# Side-chain preferences of a nanobody designed against ApaG

A strand glutamate, able to accept hydrogen bonds through both its side chain and its backbone, marks the site examined here on ApaG, a Co2+/Mg2+ efflux protein from a Flavobacteriales bacterium. Small residues follow it along the strand.

Target sequence: MESLTTEGVEVTVKNNFEEELSDPTKPEFIFSYQISIKNDNNYPIQLLSRKWFVFDSKGDHYEVEGNGVIGKQPKLNPENSHKYESGTSLTSPIGRMRGYYIMENMISKEKFKVYIPEFDLIAPFVLN

Starting nanobody: EVQLVESGGGLVQAGGSLRLSCVASGITRKLLQVAWYRQPPGNERDWVATISILSFNYADSVKGRFTVSRDNAKNTLYLQMNSLEPEDTATYYCWDERRNIWGQGTLVTVSS

A model of the two together, with the target as the first chain:
């Protein structure tokens, strides 16, 4: 579990290797990740977009970006949290992800980046 | 090139049911994050439901009436729509989060 706070917004990430969905012979290694976003500011914010950088140890790195998360642009009042789950696939059992959200301060209308903590994607069998 | 194709739309009476399909072509790997959206005539696209790796999420307006599922062997996502109402009339789209691609849409018309 990794955590990082940017401008009063705490992002926490936990990930898992999804062995039952993976197939090393293709190859396809699937990981899920669960994200919690907490607003510790005294003003409401809205998540507008996200950008991910995905590093695959056997492949090229790639980027994923778009509006919202899981079809939503959640609004977070002070002290509220938003949780969601997503996933990615790698062509190797080892990789890494990092990224950021673009948030909006709903009072000032200023946009700002909130960083997602970097986390490793490691299939358990690699550690043996 | 990866494409998403929706099908199964049509005209149905209020209270009826319809099942939509979203088939990925040009892909040999599983769809991971896919969402259904709908666009009512003259309005913006609204989120309907999302299938992620381990969970299903629904808009409040469709909870208990709509069910999403997937068939990984066929790279197909389904949207089962029950107890349809005239306000469910829209063009329904599927969206692949990872690739940021949309299907062409399938029209659902619910008559009173």
């Amino acid at each position: 579990m990794e955590s990082l706070t940017t401008e009063g917004v705490e992002v926490t990430v936990k990930n898992n290797f999804e062995e039952e969905l993976s197939d090393p012979t293709k190859p396809e290694f699937i990981f899920s990740y669960q994200i919690s976003i907490k607003n510790d500011n005294n003003y409401p914010i809205q998540l507008l977009s996200r950008k991910w950088f995905v590093f695959d140890s056997k492949g090229d790195h790639y980027e994923v970006e778009g509006n919202g998360v899981i079809g939503k642009q959640p609004k977070l009042n002070p002290e509220n949290s938003h949780k969601y789950e997503s996933g990615t696939s790698l062509t190797s059992p080892i990789g890494r992800m990092r990224g950021y959200y673009i948030m909006e301060n709903m009072i000032s209308k200023e946009k700002f980046k909130v960083y997602i903590p970097e986390f490793d994607l490691i299939a358990p069998f690699v550690l043996n | 090139e990866v494409q998403l194709v929706e099908s199964g739309g049509g005209l149905v009476q209020a209270g009826g049911s319809l099942r939509l399909s979203c088939v990925a072509s040009g892909i040999t790997r599983k769809l991971l994050q896919v969402a259904w959206y709908r666009q009512p005539p003259g309005n913006e696209r609204d989120w309907v439901a999302t299938i992620s790796i381990l969970s299903f999420n629904y808009a409040d307006s469709v909870k208990g009436r709509f069910t999403v599922s997937r068939d990984n062997a066929k790279n197909t996502l389904y949207l089962q729509m029950n107890s349809l109402e005239p306000e469910d009339t829209a063009t329904y789209y599927c969206w692949d989060e990872r690739r940021n691609i949309w299907g062409q849409g399938t029209l659902v018309t619910v008559s009173s």

All structures and changes in binding came from a model's assessment of the interface, not from measurement. Each mutant was compared with the parent sequence, the best design at that point, and its edits were kept only if it improved on that design. Residues belong to the nanobody unless assigned to the target, ApaG.

## 1. Q33->T, S52->W and R98->V

Q33 in CDR1 had hydrogen-bonded to target S86, and S52 in CDR2 had grazed target E85. R98 in CDR3 had rested on target Y62 and hydrogen-bonded to target S89. The mutant was predicted to bind worse. It could not be placed reliably, and no single edit could be blamed.

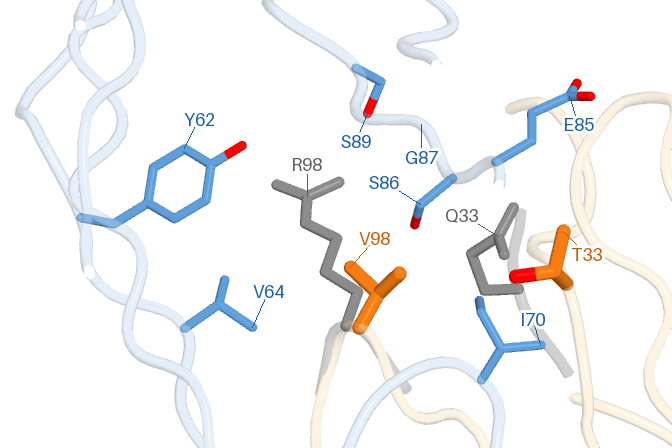
R98->V and Q33->T are overlaid on the parent pose near target Y62, S86 and S89, with old side chains gray, new ones orange and target residues blue. Each close-up shows one of several predicted models, with close polar atoms joined by dashes; the discussion ignores those that don't recur across predictions.

## 2. S52->K

Lysine replaced the serine at the edge of target E85. Predicted binding was greatly reduced. No dependable pose emerged despite the complementary charge, suggesting too little room for a long side chain.

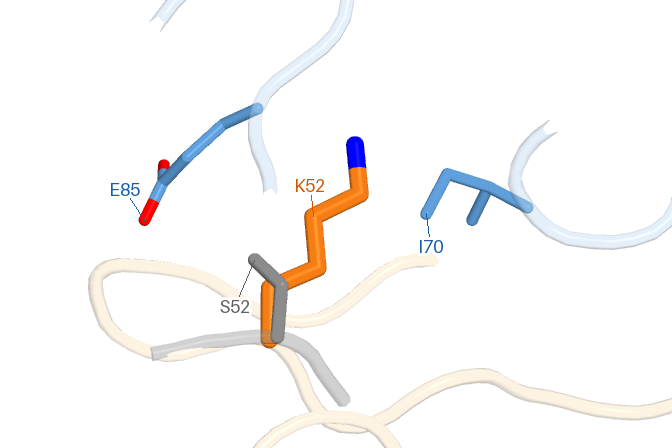
S52->K is shown with target I70 and E85.

## 3. S55->T

S55 in CDR2, which also only brushed target E85, became threonine. Predicted binding was essentially unchanged. T55 hydrogen-bonded to that glutamate through backbone and side chain, and R29 bonded to target S89, but these contacts brought no evident benefit.

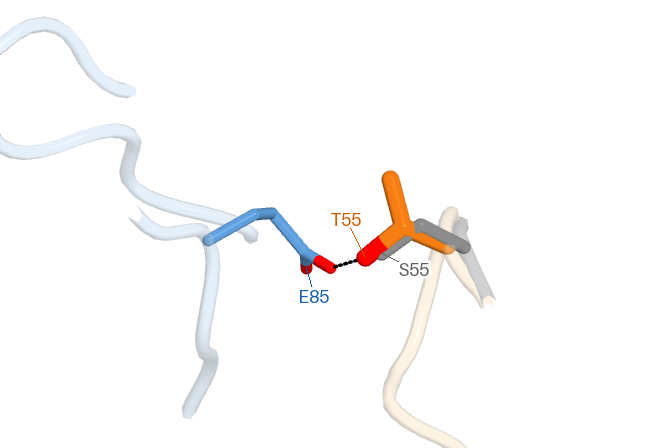
S55->T appears beside target E85.

## 4. K30->Y, Q33->H and R98->S

K30 in CDR1 had formed a salt bridge with target E28 and bonded to the backbone of target L21, while Q33 and R98 had bonded to target S86 and S89. This mutant was a far poorer predicted binder. Its placement was uncertain, although losing several polar contacts together was a plausible cause.

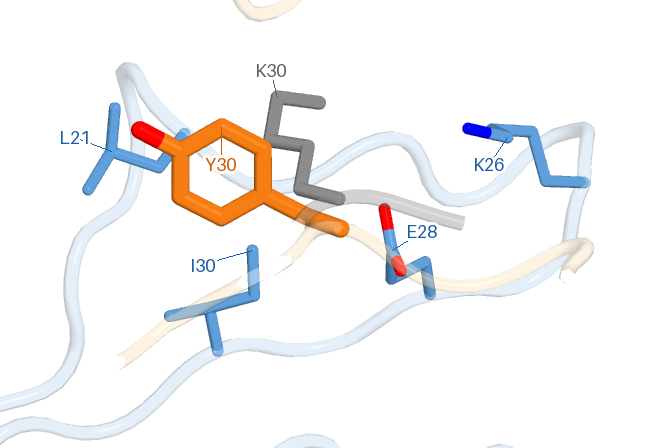
K30->Y is drawn among target L21, K26, E28 and I30.

## 5. E97->G

Glycine replaced the CDR3 glutamate that had paired with target R50. The mutant came out behind in the prediction, without a trustworthy pose. Loss of the salt bridge, or a more flexible loop, may have been responsible.

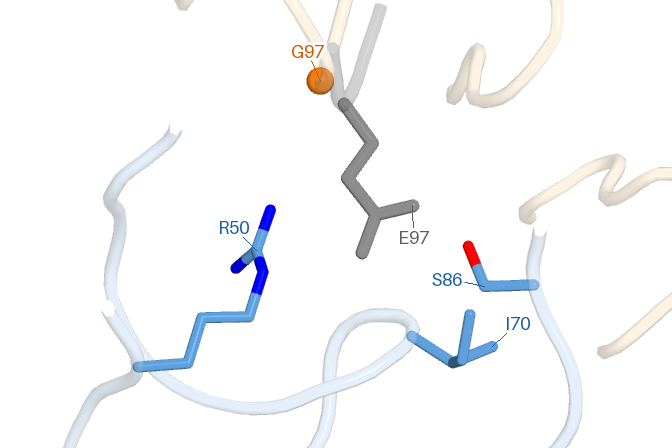
E97->G is shown with target R50, I70 and S86.

## 6. Q33->V

Valine replaced the glutamine that had touched and hydrogen-bonded to target S86. The mutant was predicted to bind far better and became the parent sequence. V33 packed against target I70 and S86, while T50 and S52 gained hydrogen bonds to the backbones of target I70 and E85, respectively. A compact nonpolar side chain probably suited the isoleucine and let CDR2 settle closer.

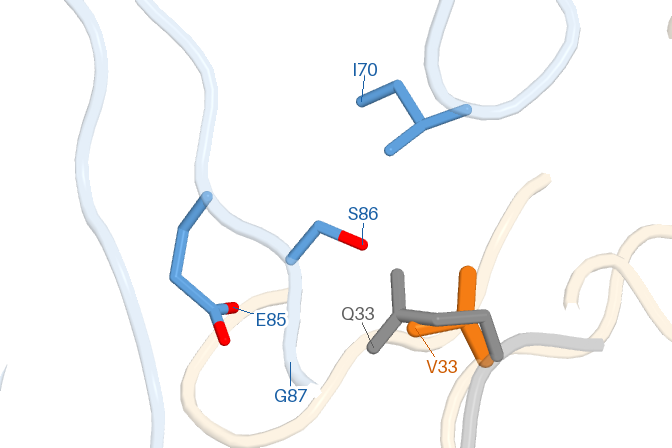
Q33->V appears with target I70, E85, S86 and G87.

## 7. R29->S, S52->R and R98->L

R29 in CDR1 had leaned on target E28, S52 had bonded to the backbone of target E85, and R98 had met target Y62 and S89. Predicted binding fell sharply, and the pose was unresolved. Arginine at 52 echoed the earlier lysine, though the other edits may have contributed.

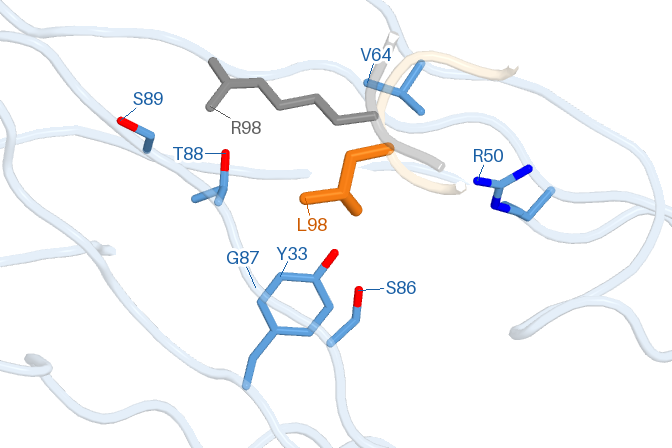
R98->L is drawn near target R50, V64 and S86 to S89.

## 8. N100->Q

N100 in CDR3, which had no persistent target contact, was lengthened to glutamine. The mutant came out about level in the prediction and was not kept. Q100 reached the backbone of target E65, but Y37 and T50 lost bonds to the backbones of target G71 and I70, so gains and losses may have cancelled.

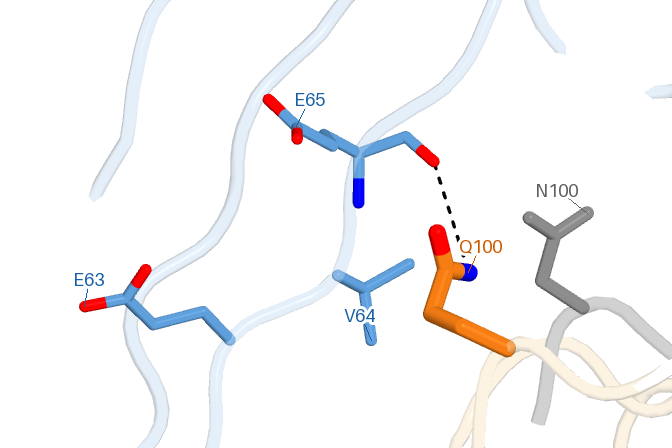
N100->Q is shown alongside target E63, V64 and E65.

## 9. L32->A, S55->G and N57->F

L32 in CDR1 had lain against target I30, T88 and S89. In CDR2, S55 by now hydrogen-bonded to target E85, and N57 skimmed target I70. The mutant was predicted to bind much worse. No reliable structure was obtained, but trimming L32 and S55 probably removed useful packing and polar contact.

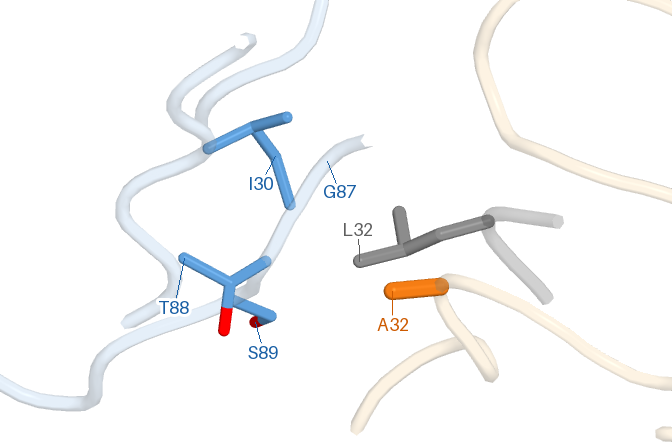
L32->A appears with target I30, G87, T88 and S89.

## 10. L54->V, S55->R and R98->E

L54 in CDR2 had covered target E18, S32 and E85, S55 had bonded to target E85, and R98 had engaged target Y62 and S89. The prediction put this mutant far behind. V54 touched only target E85, E98 lay against target V64, and S52 lost its hold on target E85. A new salt bridge from R55 to that glutamate apparently could not compensate.

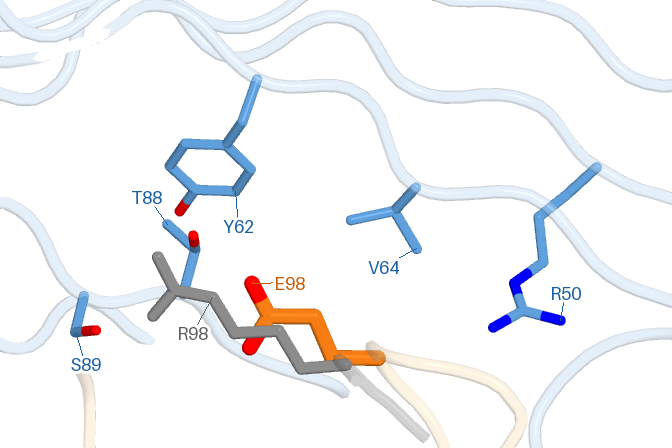
R98->E is drawn with target R50, Y62, V64 and S89.

## 11. L32->R

Arginine replaced the leucine seated on target I30, T88 and S89. The result was a much poorer predicted binder with no credible pose. This isolated edit suggested that the patch accommodated a nonpolar side chain more readily than a long, charged one.

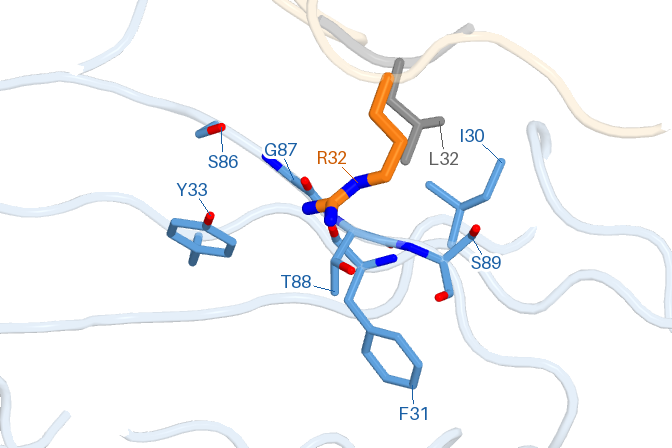
L32->R is overlaid on the parent pose near target I30, T88 and S89.

## 12. I53->G, E97->D and R98->V

I53 in CDR2 had contacted target E18, S32, E85 and G87. E97 had met target R50 and S86, and R98 target Y62 and S89. Predicted binding was greatly reduced. In a shifted pose, G53 had no lasting contact, D97 retained only target S86, and V98 lay on target I30 and G87 to S89. Lost CDR2 packing may have encouraged the shift.

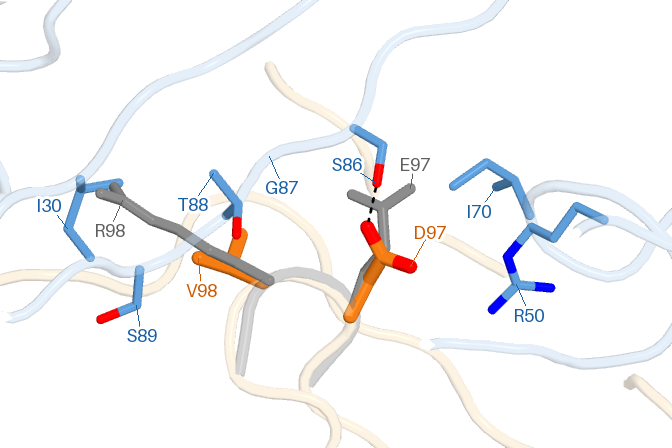
R98->V and E97->D appear near target I30, R50 and S86 to S89, with the old binder overlaid on the new pose.

## 13. I53->Y, E97->L and R98->F

The same residues, whose partners included target E85, R50 and Y62, respectively, became aromatic or nonpolar. The mutant came out far behind in the prediction. Without a convincing pose, crowding at 53 could not be distinguished from the loss of polar CDR3 contacts.

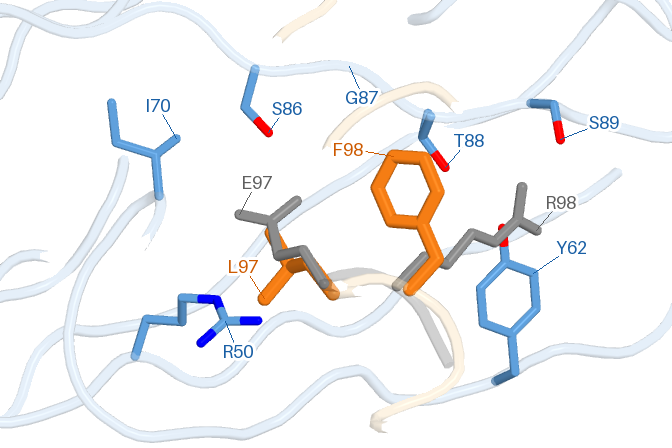
R98->F and E97->L are overlaid on the parent pose near target R50, Y62 and S89.

## 14. V33->I, S52->G and R98->T

V33 had touched target I70 and S86, S52 target E85, and R98 target Y62 and S89. This mutant was predicted to bind far worse. I33 kept the valine's partners, but G52 lost steady contact and T98 scarcely reached target V64 and G87. These losses, and that of the salt bridge from K30 to target E28, offered a likely explanation.

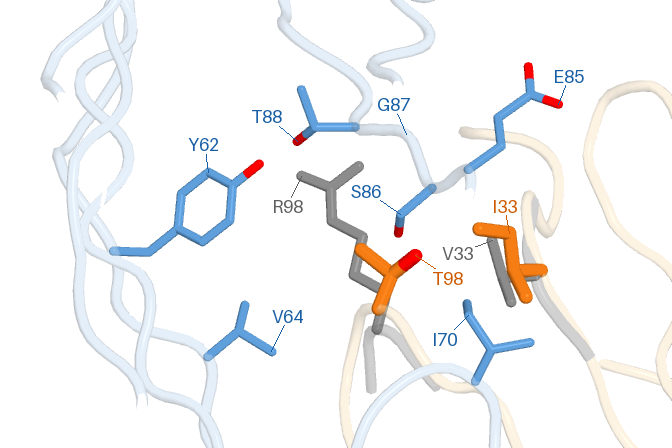
R98->T and V33->I are shown with target Y62, V64, I70, S86 and G87.

## 15. L54->Y, F56->T and N100->Q

L54 had rested on target E18, S32 and E85, whereas neither F56 in CDR2 nor N100 had a consistent partner. Predicted binding improved, and all three edits entered the parent sequence. Y54 preserved the leucine's contacts and added a hydrogen bond to target E18, Q100 met target V64, and T56 remained unengaged. Tyrosine's ring and hydroxyl plausibly suited this acidic patch, but its contribution was not isolated.

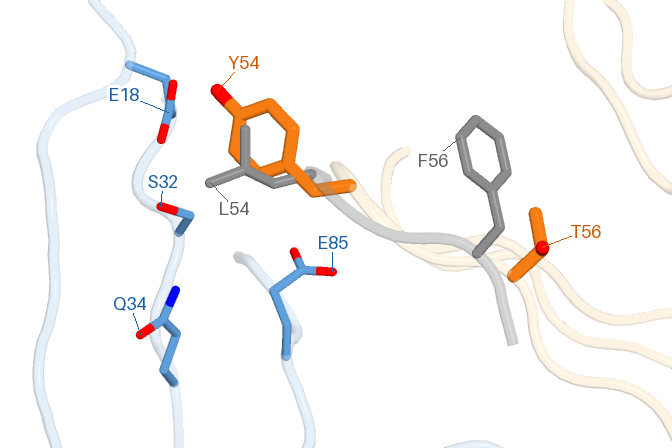
L54->Y and F56->T appear with target E18, S32, Q34 and E85.

## 16. R29->Y, K30->L and R98->N

R29 had contacted target P27 and E28, and R98 target Y62. K30 had paired with target E28 while lying near the like charge of target K26. The mutant was a better predicted binder and became the parent sequence.

L30 nestled against target L21 and I30 and kept its backbone bond to target E28. N98 bonded to the backbone of target G87, while Y29 only grazed target K26 and E28. Nonpolar packing and relief of repulsion may have outweighed the lost salt bridge, though the edits could not be credited separately.

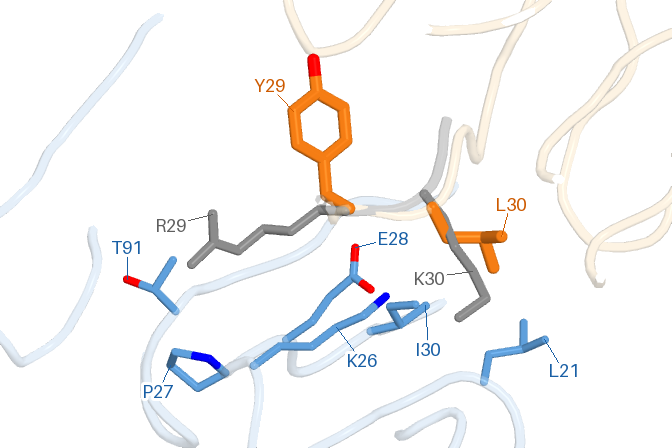
K30->L and R29->Y are drawn among target L21, K26, P27, E28 and I30.

## 17. Y29->R, S55->T and N57->H

Y29 had brushed target K26 and E28, S55 had bonded to target E85, and N57 had rested on target I70. Predicted binding was about the same. R29 recovered its contacts with target P27 and E28, and T55 and H57 kept their predecessors' partners, suggesting some tolerance at these positions.

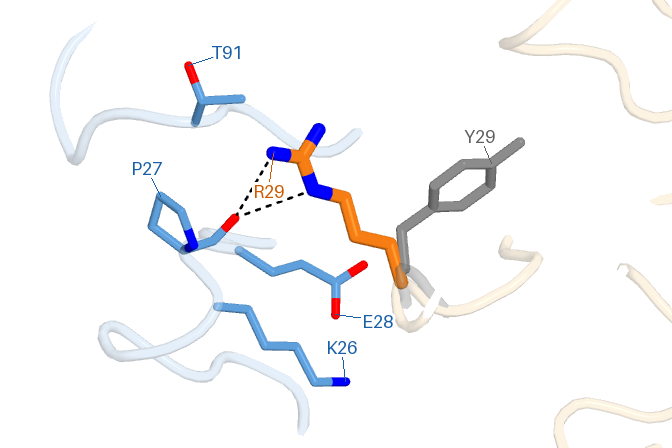
Y29->R is shown beside target K26, P27 and E28.

## 18. Y29->F, L32->I and V33->I

Y29 had lightly touched target K26 and E28, L32 had covered target I30, T88 and S89, and V33 had met target G87. The mutant was predicted to bind worse. F29 stayed peripheral, I32 exchanged target S89 for G87, and I33 added target S86. These contacts did not clearly explain the decline.

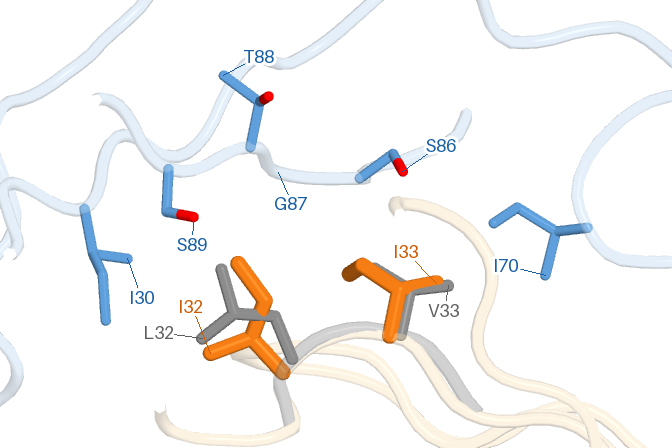
L32->I and V33->I appear with target I30, I70 and S86 to S89.

## 19. Y29->H, L30->T and S52->N

Y29 had bordered target K26 and E28, L30 had packed against target L21 and I30, and S52 had bonded to target E85. The mutant came out behind in the prediction. H29 engaged target K26 to E28, and T30 bonded to target E28 but lacked the leucine's packing. N52 bonded to the backbone of target E85, while I53 and Y54 lost their backbone bonds to that residue. Either loss could have outweighed the gains.

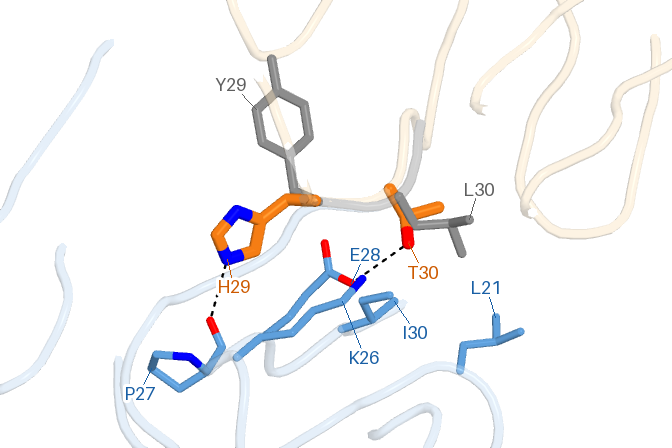
L30->T and Y29->H are drawn with target L21, K26, P27, E28 and I30.

## The preferred design and its interface

Mutant 16 was the best overall and was predicted to bind far better than the starting nanobody, with a confidently modelled interface. It carried R29->Y, K30->L, Q33->V, L54->Y, F56->T, R98->N and N100->Q.

Final sequence: EVQLVESGGGLVQAGGSLRLSCVASGITYLLLVVAWYRQPPGNERDWVATISIYSTNYADSVKGRFTVSRDNAKNTLYLQMNSLEPEDTATYYCWDENRQIWGQGTLVTVSS

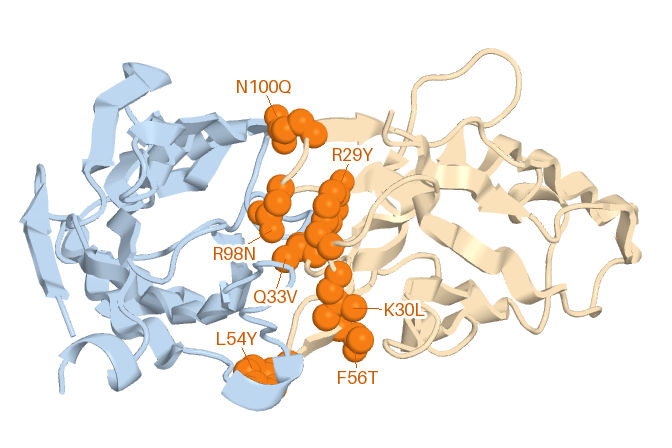
The final complex shows ApaG in pale blue and the nanobody in pale orange, with side chains that differ from the start as orange spheres.

The predictions favored a CDR2 that held target E85 through hydrogen bonds from residues 52 to 55, with a small serine at 52, isoleucine at 53 and a tyrosine at 54 reaching target E18. In CDR1 they favored nonpolar side chains: leucine at 30 against target L21 and I30, leucine at 32 against target I30, T88 and S89, and valine at 33, the only edit to improve predicted binding on its own. W47, T50 and N57 covered target I70. In CDR3, glutamate at 97 paired with target R50, while polar residues at 98 to 100 bonded to target G87, S89 and E65.

The clearest edits to avoid, according to the predictions, were lysine at 52, arginine at 32 and glycine at 97. Mutants that altered I53 or enlarged V33 also fell behind, although always alongside other edits. Positions 29, 55 and 57 tolerated some substitutions, and an added hydrogen bond or salt bridge did not by itself ensure better predicted binding.